# A nanobody on a Mur ligase C-terminal domain: the interface, residue by residue

Target, a Mur ligase C-terminal domain-containing protein from Bacteroidota (possibly one domain of a longer protein): MTKGNFEIQNRLNIGDTMAENLKKNVGNLRKENLREKFSDFENVEHRLEFVANVHGIEYINDSKATNVNSTWYALERMQRQIVWIVGGVDKTVDYSTLQQLAKEKVRAIVYIGTNKSKIFENFLDKVDMIVDAGSMEEAVQMGYYIADKGETVLLSPASASFNMFENLEERGNAFKQAVRSL

Starting binder, a nanobody: QVQLVETGGGLVQAGGSLRLSCAASGSTSSIDTMGWFRQAPGKEREFVATIQLEFDSTYYADSVKGRFTISRDNGKNMVYLQMHSLKPEDTAIYYCAANSFFPKDSVEFFQYWGQGTQVTVSS

Predicted structure:
């Protein structure tokens, strides 16, 4: 294992036993082509953009979701259970309107940035897991290890990208690059 | 590195009470969630109760809700499981667990484990 992957696996308690269980859940999917030809999204970059299906896990880039309403729309449209990558530093974000959709559709949250208090206040009793990531690469890797086959890893940040990225396009491109590196 | 030590297990008659304690030591400042899991003979380890330490939010398995209470000591990284109305079905090895993020009740994501303490509930 590389040092970076080893740290994430240790952080998530993905030792030999858990890694074996994840492999069994996914089978030999890592030997498949990492990218399959995907569905007929409108091809709008960074708006519910289907990126890849990696070993049965669907990756969707919604970096254009710079506010809660856009993320509400993204969550409402999801057909599978979600590992939700969310983040930003906007202290004015009111996540309360997302709570019911999160309870219904989100199994785990990976948050990036400094909104820990707001994420926990709104979602602690709605989802089964909340974990912080220090980078988009970490968040995507965490999504890979957390998600079950048939689930979606969704980047829908519900906030502007100010502290971590220059703009939403850089954020969305970081997500796609991280997915390609899986 | 976090180390967990359970105490308080033992033999008790049905209907009785026990209080389990778990002391955490080492690099404890990074702990987000602590809790209790149990394993009966021939069964998989199962969730009992967890507490998220920043917000003191508590979560219980349906089978123990109303009978067990998880709590903690803010100053000493101690977590307790107060067990009342014990049943023979509660007989198991009880493990303290801790983690650096919030996995609520998912046994597979808890990073640190104690050695376990036996609880035996006689008929």
């Amino acid at each position: 294992m590389t040092k970076g992957n080893f740290e994430i696996q240790n952080r998530l308690n993905i030792g030999d036993t858990m890694a074996e269980n994840l492999k069994k859940n996914v089978g030999n999917l890592r030997k498949e082509n990492l990218r399959e030809k995907f569905s007929d999204f409108e091809n709008v970059e960074h708006r519910l953009e289907f990126v890849a299906n990696v070993h049965g896990i669907e990756y969707i880039n919604d970096s254009k979701a710079t506010n809660v309403n856009s993320t509400w729309y993204a969550l409402e449209r999801m057909q599978r259970q979600i590992v939700w990558i969310v983040g930003g530093v906007d202290k004015t974000v009111d996540y309360s309107t997302l709570q019911q959709l999160a309870k219904e559709k989100v199994r785990a949250i990976v948050y990036i940035g400094t909104n820990k208090s707001k994420i926990f206040e709104n979602f602690l009793d709605k989802v089964d897991m909340i974990v912080d990531a220090g980078s988009m690469e970490e968040a995507v890797q965490m999504g890979y290890y957390i998600a079950d086959k048939g689930e979606t890893v969704l980047l829908s940040p519900a906030s502007a990208s100010f502290n971590m990225f220059e703009n939403l396009e850089e954020r969305g491109n970081a997500f796609k690059q991280a997915v390609r590196s899986l | 590195q976090v180390q967990l030590v359970e105490t308080g297990g033992g033999l008790v008659q049905a209907g009785g009470s026990l209080r389990l304690s778990c002391a955490a030591s080492g690099s404890t400042s990074s702990i987000d969630t602590m809790g209790w899991f149990r394993q009966a003979p021939g069964k998989e380890r199962e969730f009992v109760a967890t507490i998220q330490l920043e917000f003191d939010s508590t979560y219980y398995a349906d089978s123990v809700k109303g009978r067990f209470t998880i709590s903690r000591d803010n100053g000493k990284n101690m977590v307790y499981l107060q067990m009342h109305s014990l049943k023979p079905e509660d007989t198991a090895i009880y493990y303290c667990a801790a983690n650096s993020f919030f996995p609520k009740d998912s046994v597979e994501f808890f990073q640190y484990w104690g050695q376990g303490t036996q609880v035996t509930v006689s008929s």

Numbers count along each chain as shown, not by an antibody numbering scheme. Mur ligases help build the precursors of the bacterial cell wall.

## The site and the starting contacts

All structures and binding outcomes described here were computed, not measured in a laboratory.

The target's site combines helix residues (Arg11, Leu12, Lys116, Phe120, Glu121), strand residues (Met129, Ile130, Val131) and loop residues (Asn13, Leu124, Asp125, Asp128). It is a greasy surface interspersed with charge. In the starting model, the nanobody covered it with aromatic residues from CDR2 and CDR3, while acidic residues in CDR1 and CDR2 paired with Lys116. This design was the first current lead.

## The CDR3 tip: positions 102 and 99

The first variant changed phenylalanine 102 to leucine. On this binder, the mutation was predicted to loosen binding greatly, so the lead stayed as it was. Phe102 had packed against the target's Phe120, Leu124, Met129 and Ile130, and its backbone hydrogen-bonded with that of Ile130. The variant could not be placed reliably on the target. Leucine is greasy but lacks the aromatic ring, which may be what this pocket missed.

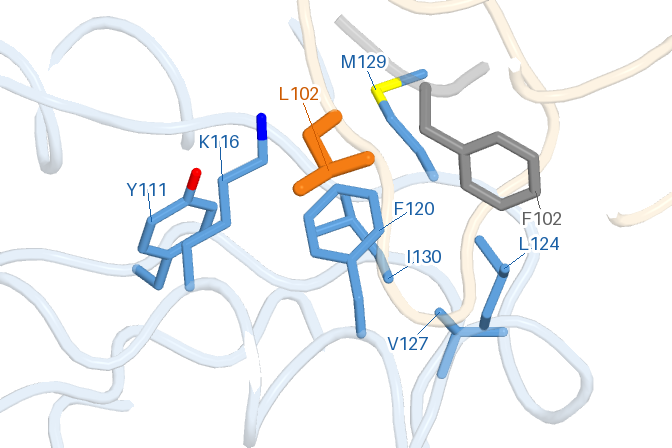
Phenylalanine 102 to leucine laid onto the earlier design's pose, near target residues Phe120, Leu124, Met129 and Ile130, with the old side chain gray, the new one orange and the target blue. Dashes in these pictures mark polar contacts in a single prediction; the text goes by what most predictions agree on, which may be fewer bonds.

The next mutation took phenylalanine 102 to asparagine. Predicted binding after it was much reduced, tentatively, and the lead did not change. The same four target residues had surrounded the ring, and no dependable model replaced that arrangement. A small polar amide probably suits such greasy neighbors poorly.

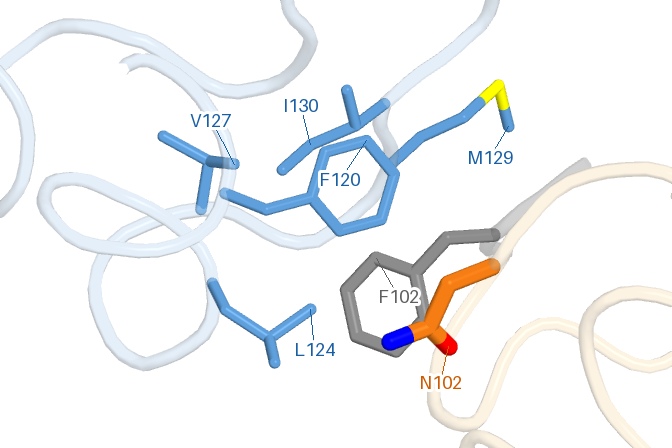
Phenylalanine 102 to asparagine, laid onto the earlier design's pose, with target residues Phe120, Leu124, Met129 and Ile130.

Then came asparagine 99 to tryptophan. The takeaway was that predicted binding deteriorated sharply, and the mutation was dropped. Asn99 had made only slight contact with the target's Arg11, so little was lost by removing it. The variant's position on the target was unresolved; the much larger side chain may simply have been hard to accommodate.

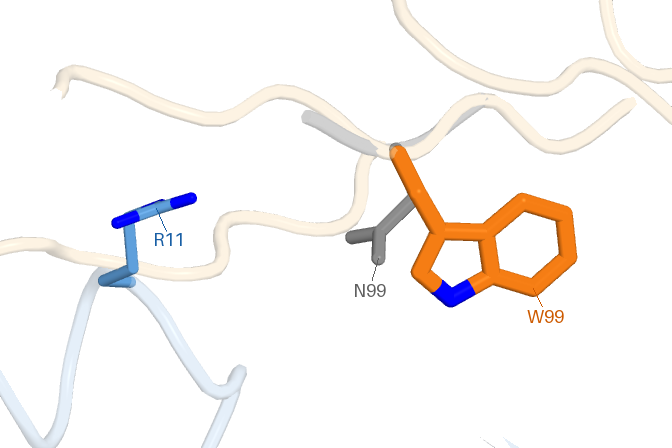
Asparagine 99 to tryptophan, laid onto the earlier design's pose, beside the target's Arg11.

## CDR2 and CDR1: positions 59, 32 and 52

In CDR2, tyrosine 59 was changed to glutamate. With this mutation, the binder appeared in the predictions to bind far less tightly, and Tyr59 was kept. Its side chain had hydrogen-bonded to the backbone of the target's Leu124 and to Asp125. No trustworthy interface emerged for the variant. Glutamate brings negative charge toward an aspartate, so repulsion is a plausible reason.

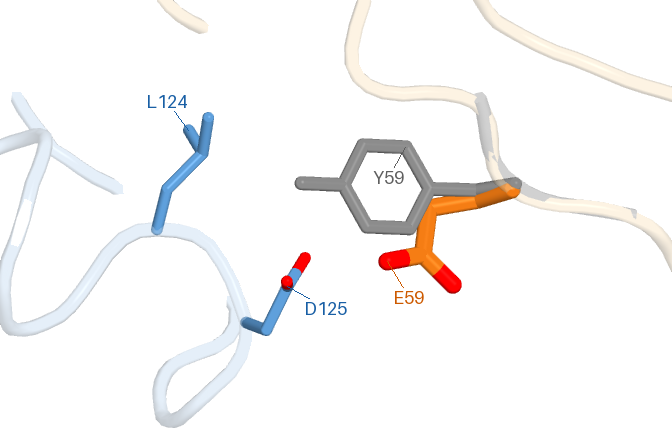
Tyrosine 59 to glutamate, laid onto the earlier design's pose, with target residues Leu124 and Asp125.

Aspartate 32, in CDR1, was mutated to glycine. My read is that this was probably a large loss in predicted affinity; the lead stood. Asp32 had formed a salt bridge with the target's Lys116. Glycine has no side chain to replace it, which likely contributed to the model's failure to settle on a binding arrangement.

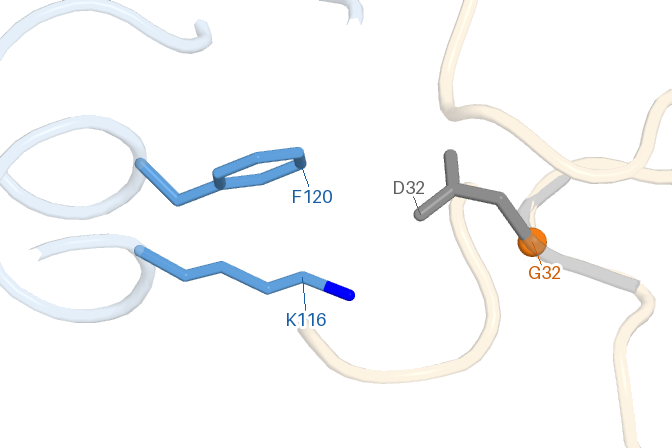
Aspartate 32 to glycine, laid onto the earlier design's pose, with target residues Lys116 and Phe120.

Glutamine 52 to asparagine followed. On this binder, the change was predicted to make binding much looser, and it was not carried forward. Gln52 had packed against the target's Phe120 and Leu124. Asparagine keeps the amide but is shorter, so lost reach may explain why the variant could not be confidently docked.

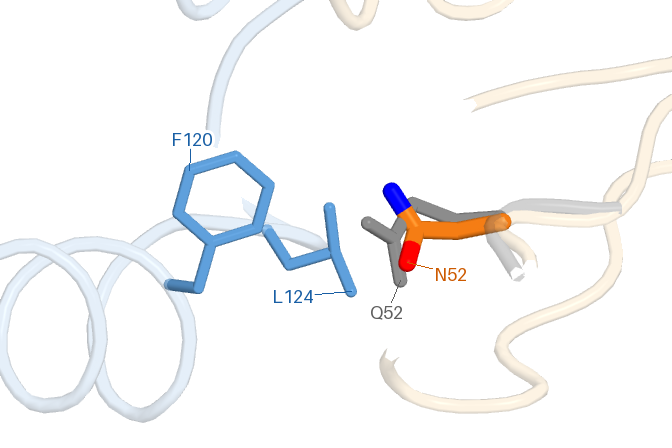
Glutamine 52 to asparagine, laid onto the earlier design's pose, with target residues Phe120 and Leu124.

## Along CDR3, with a return to position 59

Phenylalanine 101 was next, changed to asparagine. Binding to the target was predicted to be strongly reduced, tentatively, leaving the lead in place. Phe101 had packed on the target's Leu12, Met129 and Val131. Asparagine offers little greasy surface for those three, a likely reason that the modelled complex became unreliable.

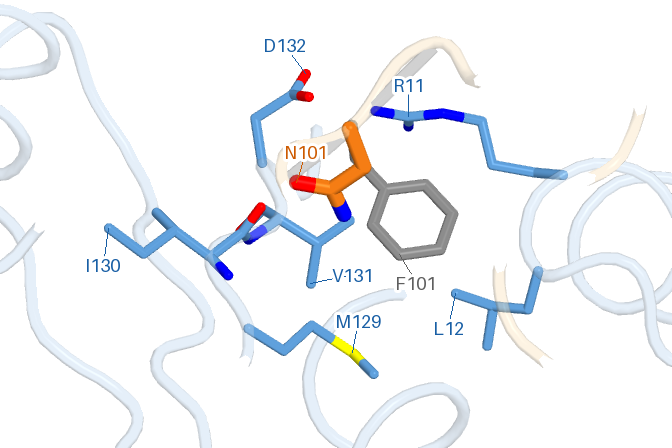
Phenylalanine 101 to asparagine, laid onto the earlier design's pose, with target residues including Leu12, Met129 and Val131.

Phenylalanine 110 was changed to isoleucine. The takeaway was a steep deterioration in predicted binding, and Phe110 remained. Its one listed contact was a hydrogen bond from its backbone to the target's Asn13, which a side-chain swap need not remove. The variant had no well-defined placement, and the contacts do not explain why.

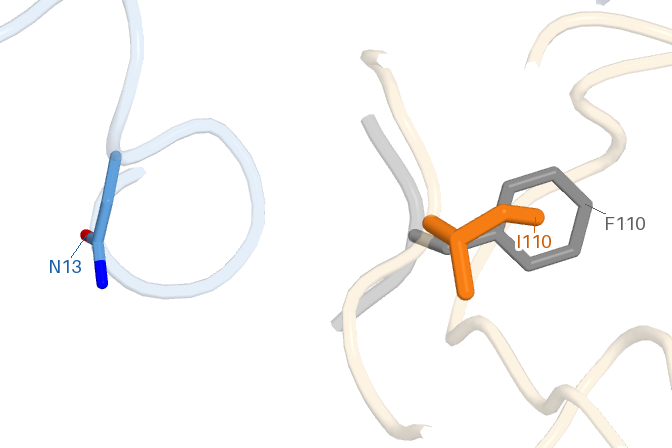
Phenylalanine 110 to isoleucine, near the target's Asn13.

Position 102 was then revisited, with phenylalanine changed to tryptophan. With it, the binder appeared by prediction to bind far less tightly, so Phe102 stayed. Tryptophan is both aromatic and greasy, yet the model still could not commit to an interface with the target. Its greater size may be the problem among Phe120, Leu124, Met129 and Ile130.

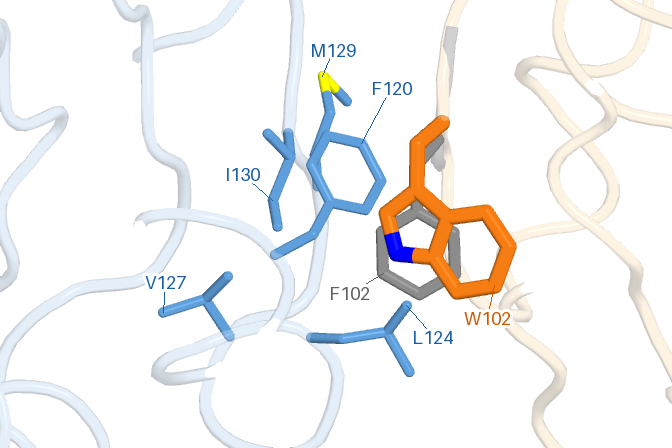
Phenylalanine 102 to tryptophan, with target residues Phe120, Leu124, Met129 and Ile130.

Position 59 also returned, this time as tyrosine 59 to histidine. This was probably another large loss in predicted affinity, and the mutation was set aside. Histidine can form hydrogen bonds too, but it is smaller than tyrosine and may not have recovered the contacts with the target's Leu124 and Asp125. The uncertain model cannot settle the point.

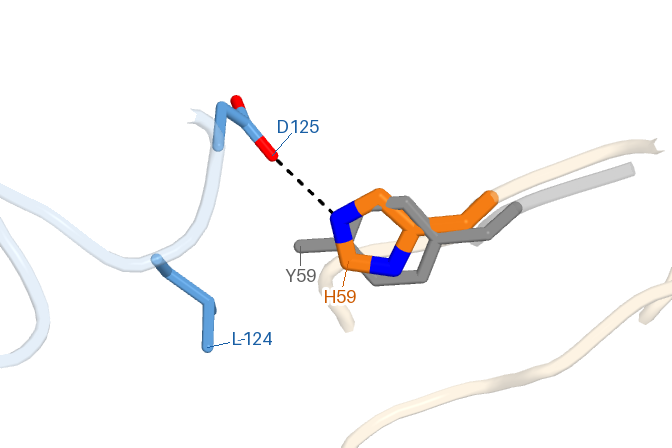
Tyrosine 59 to histidine, with target residues Leu124 and Asp125.

## Greasy and charged contacts: positions 109 and 54

Phenylalanine 109 was mutated to lysine. On this binder, that was predicted to weaken binding severely, and the lead was unchanged. Phe109 had packed against the target's Leu12, Met129 and Ile146. A positive charge is a poor match for three greasy side chains, consistent with the lack of a credible bound structure.

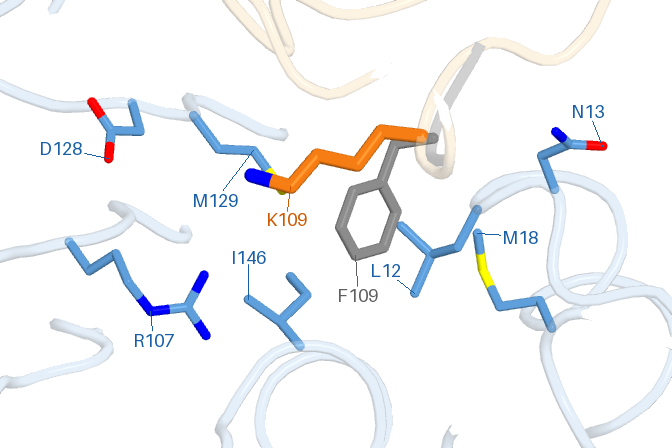
Phenylalanine 109 to lysine, laid onto the earlier design's pose, with target residues including Leu12, Met129 and Ile146.

In CDR2, glutamate 54 was changed to arginine. Predicted binding was greatly reduced, tentatively, and Glu54 was retained. It had formed a salt bridge with the target's Lys116. Arginine would put like charge near that lysine, a probable reason that no convincing complex was found.

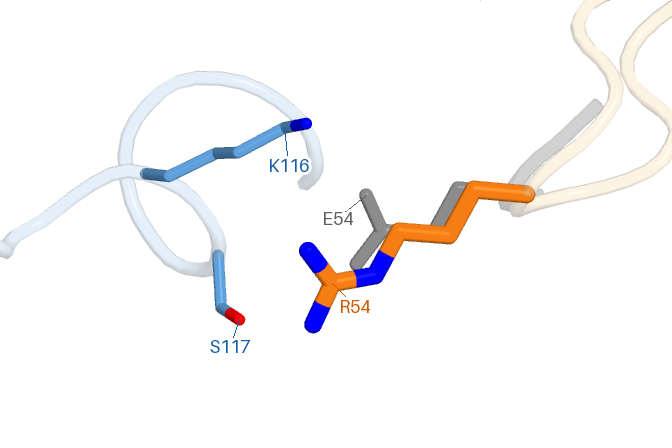
Glutamate 54 to arginine, laid onto the earlier design's pose, with target residues Lys116 and Ser117.

## Positions 110, 55 and 103

Phenylalanine 110 was tested again, now as asparagine. The takeaway was that predicted binding improved, and this variant became the current lead. The backbone hydrogen bond to the target's Asn13 remained. Elsewhere, the binder's Phe101 gained packing on the target's Arg11 but lost it on Met129. Asparagine's polarity may suit this position better, though the contacts do not show why.

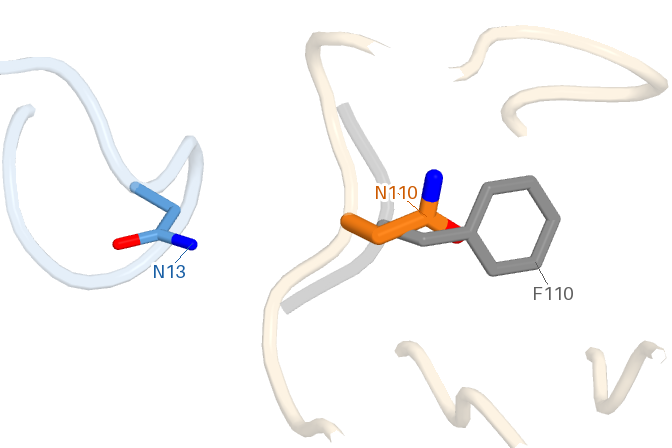
Phenylalanine 110 to asparagine, near the target's Asn13.

With Asn110 in place, phenylalanine 55 was changed to arginine. The binder then appeared, by prediction, to bind much less tightly, and the lead kept Phe55. That ring had packed on the target's Phe120, Glu121 and Leu124. Arginine could in principle attract Glu121, but its charge probably suits the two greasy neighbors badly; the variant's pose was too uncertain to tell.

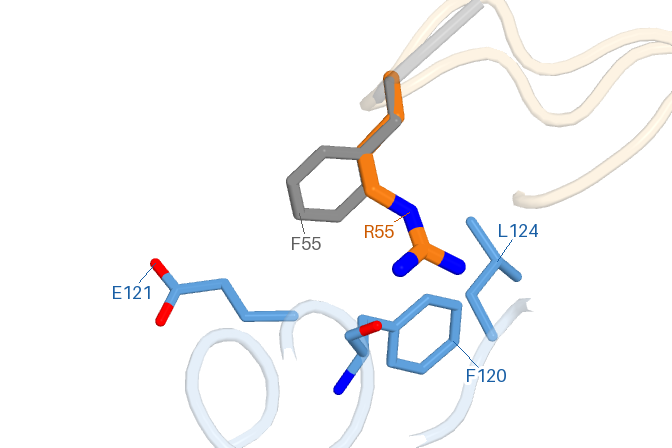
Phenylalanine 55 to arginine, laid onto the earlier design's pose, with target residues Phe120, Glu121 and Leu124.

Proline 103 was changed to valine, again with Asn110 present. This was probably a gain in predicted affinity, and the variant became the lead. Pro103 had made only slight contact with the target's Asp128 and Met129, whereas Val103 packed on Met129. Nearby, Phe101 regained Met129, Phe102 added packing on Asp128, and Lys104 gained a backbone hydrogen bond with Asp128's backbone. Better greasy contact may have helped.

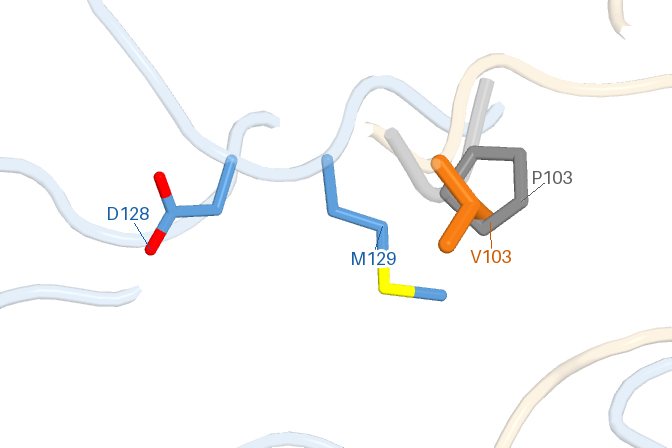
Proline 103 to valine, with target residues Asp128 and Met129.

## The finished interface

The best design overall carries Asn110 and Val103, and its predicted binding is far better than the starting nanobody's.

Final binder: QVQLVETGGGLVQAGGSLRLSCAASGSTSSIDTMGWFRQAPGKEREFVATIQLEFDSTYYADSVKGRFTISRDNGKNMVYLQMHSLKPEDTAIYYCAANSFFVKDSVEFNQYWGQGTQVTVSS

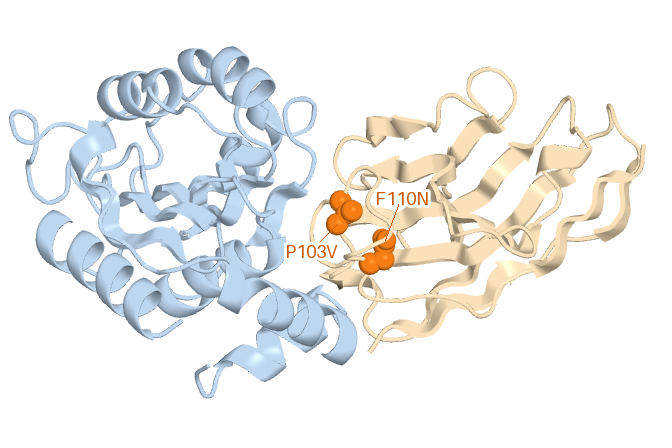
The whole final complex, with the target pale blue, the binder pale orange, and the side chains that differ from the start shown as orange spheres.

## What this target wants from a binder

The predictions favor phenylalanine at binder positions 101, 102 and 109, facing the target's greasy surface around Leu12, Met129 and Ile130. Position 102 looks especially demanding: leucine, asparagine and tryptophan all fared much worse. Phe55 and Gln52 serve the Phe120 and Leu124 region, where arginine and the shorter asparagine, respectively, were unfavorable.

Near Lys116, the predictions favor keeping acidic Asp32 and Glu54, although Glu54 has no listed contact in the final model. Tyr59 is best retained beside Asp125; neither glutamate nor histidine replaced it. Position 110 favored asparagine over phenylalanine, while isoleucine did poorly, for reasons still unclear. At 103, valine's packing on Met129 was favored over proline.

The changes to avoid are charge or polarity in place of the greasy contacts, like charges facing Lys116 or Asp125, and extra bulk at positions 99 and 102. Whether the final design really binds remains unknown.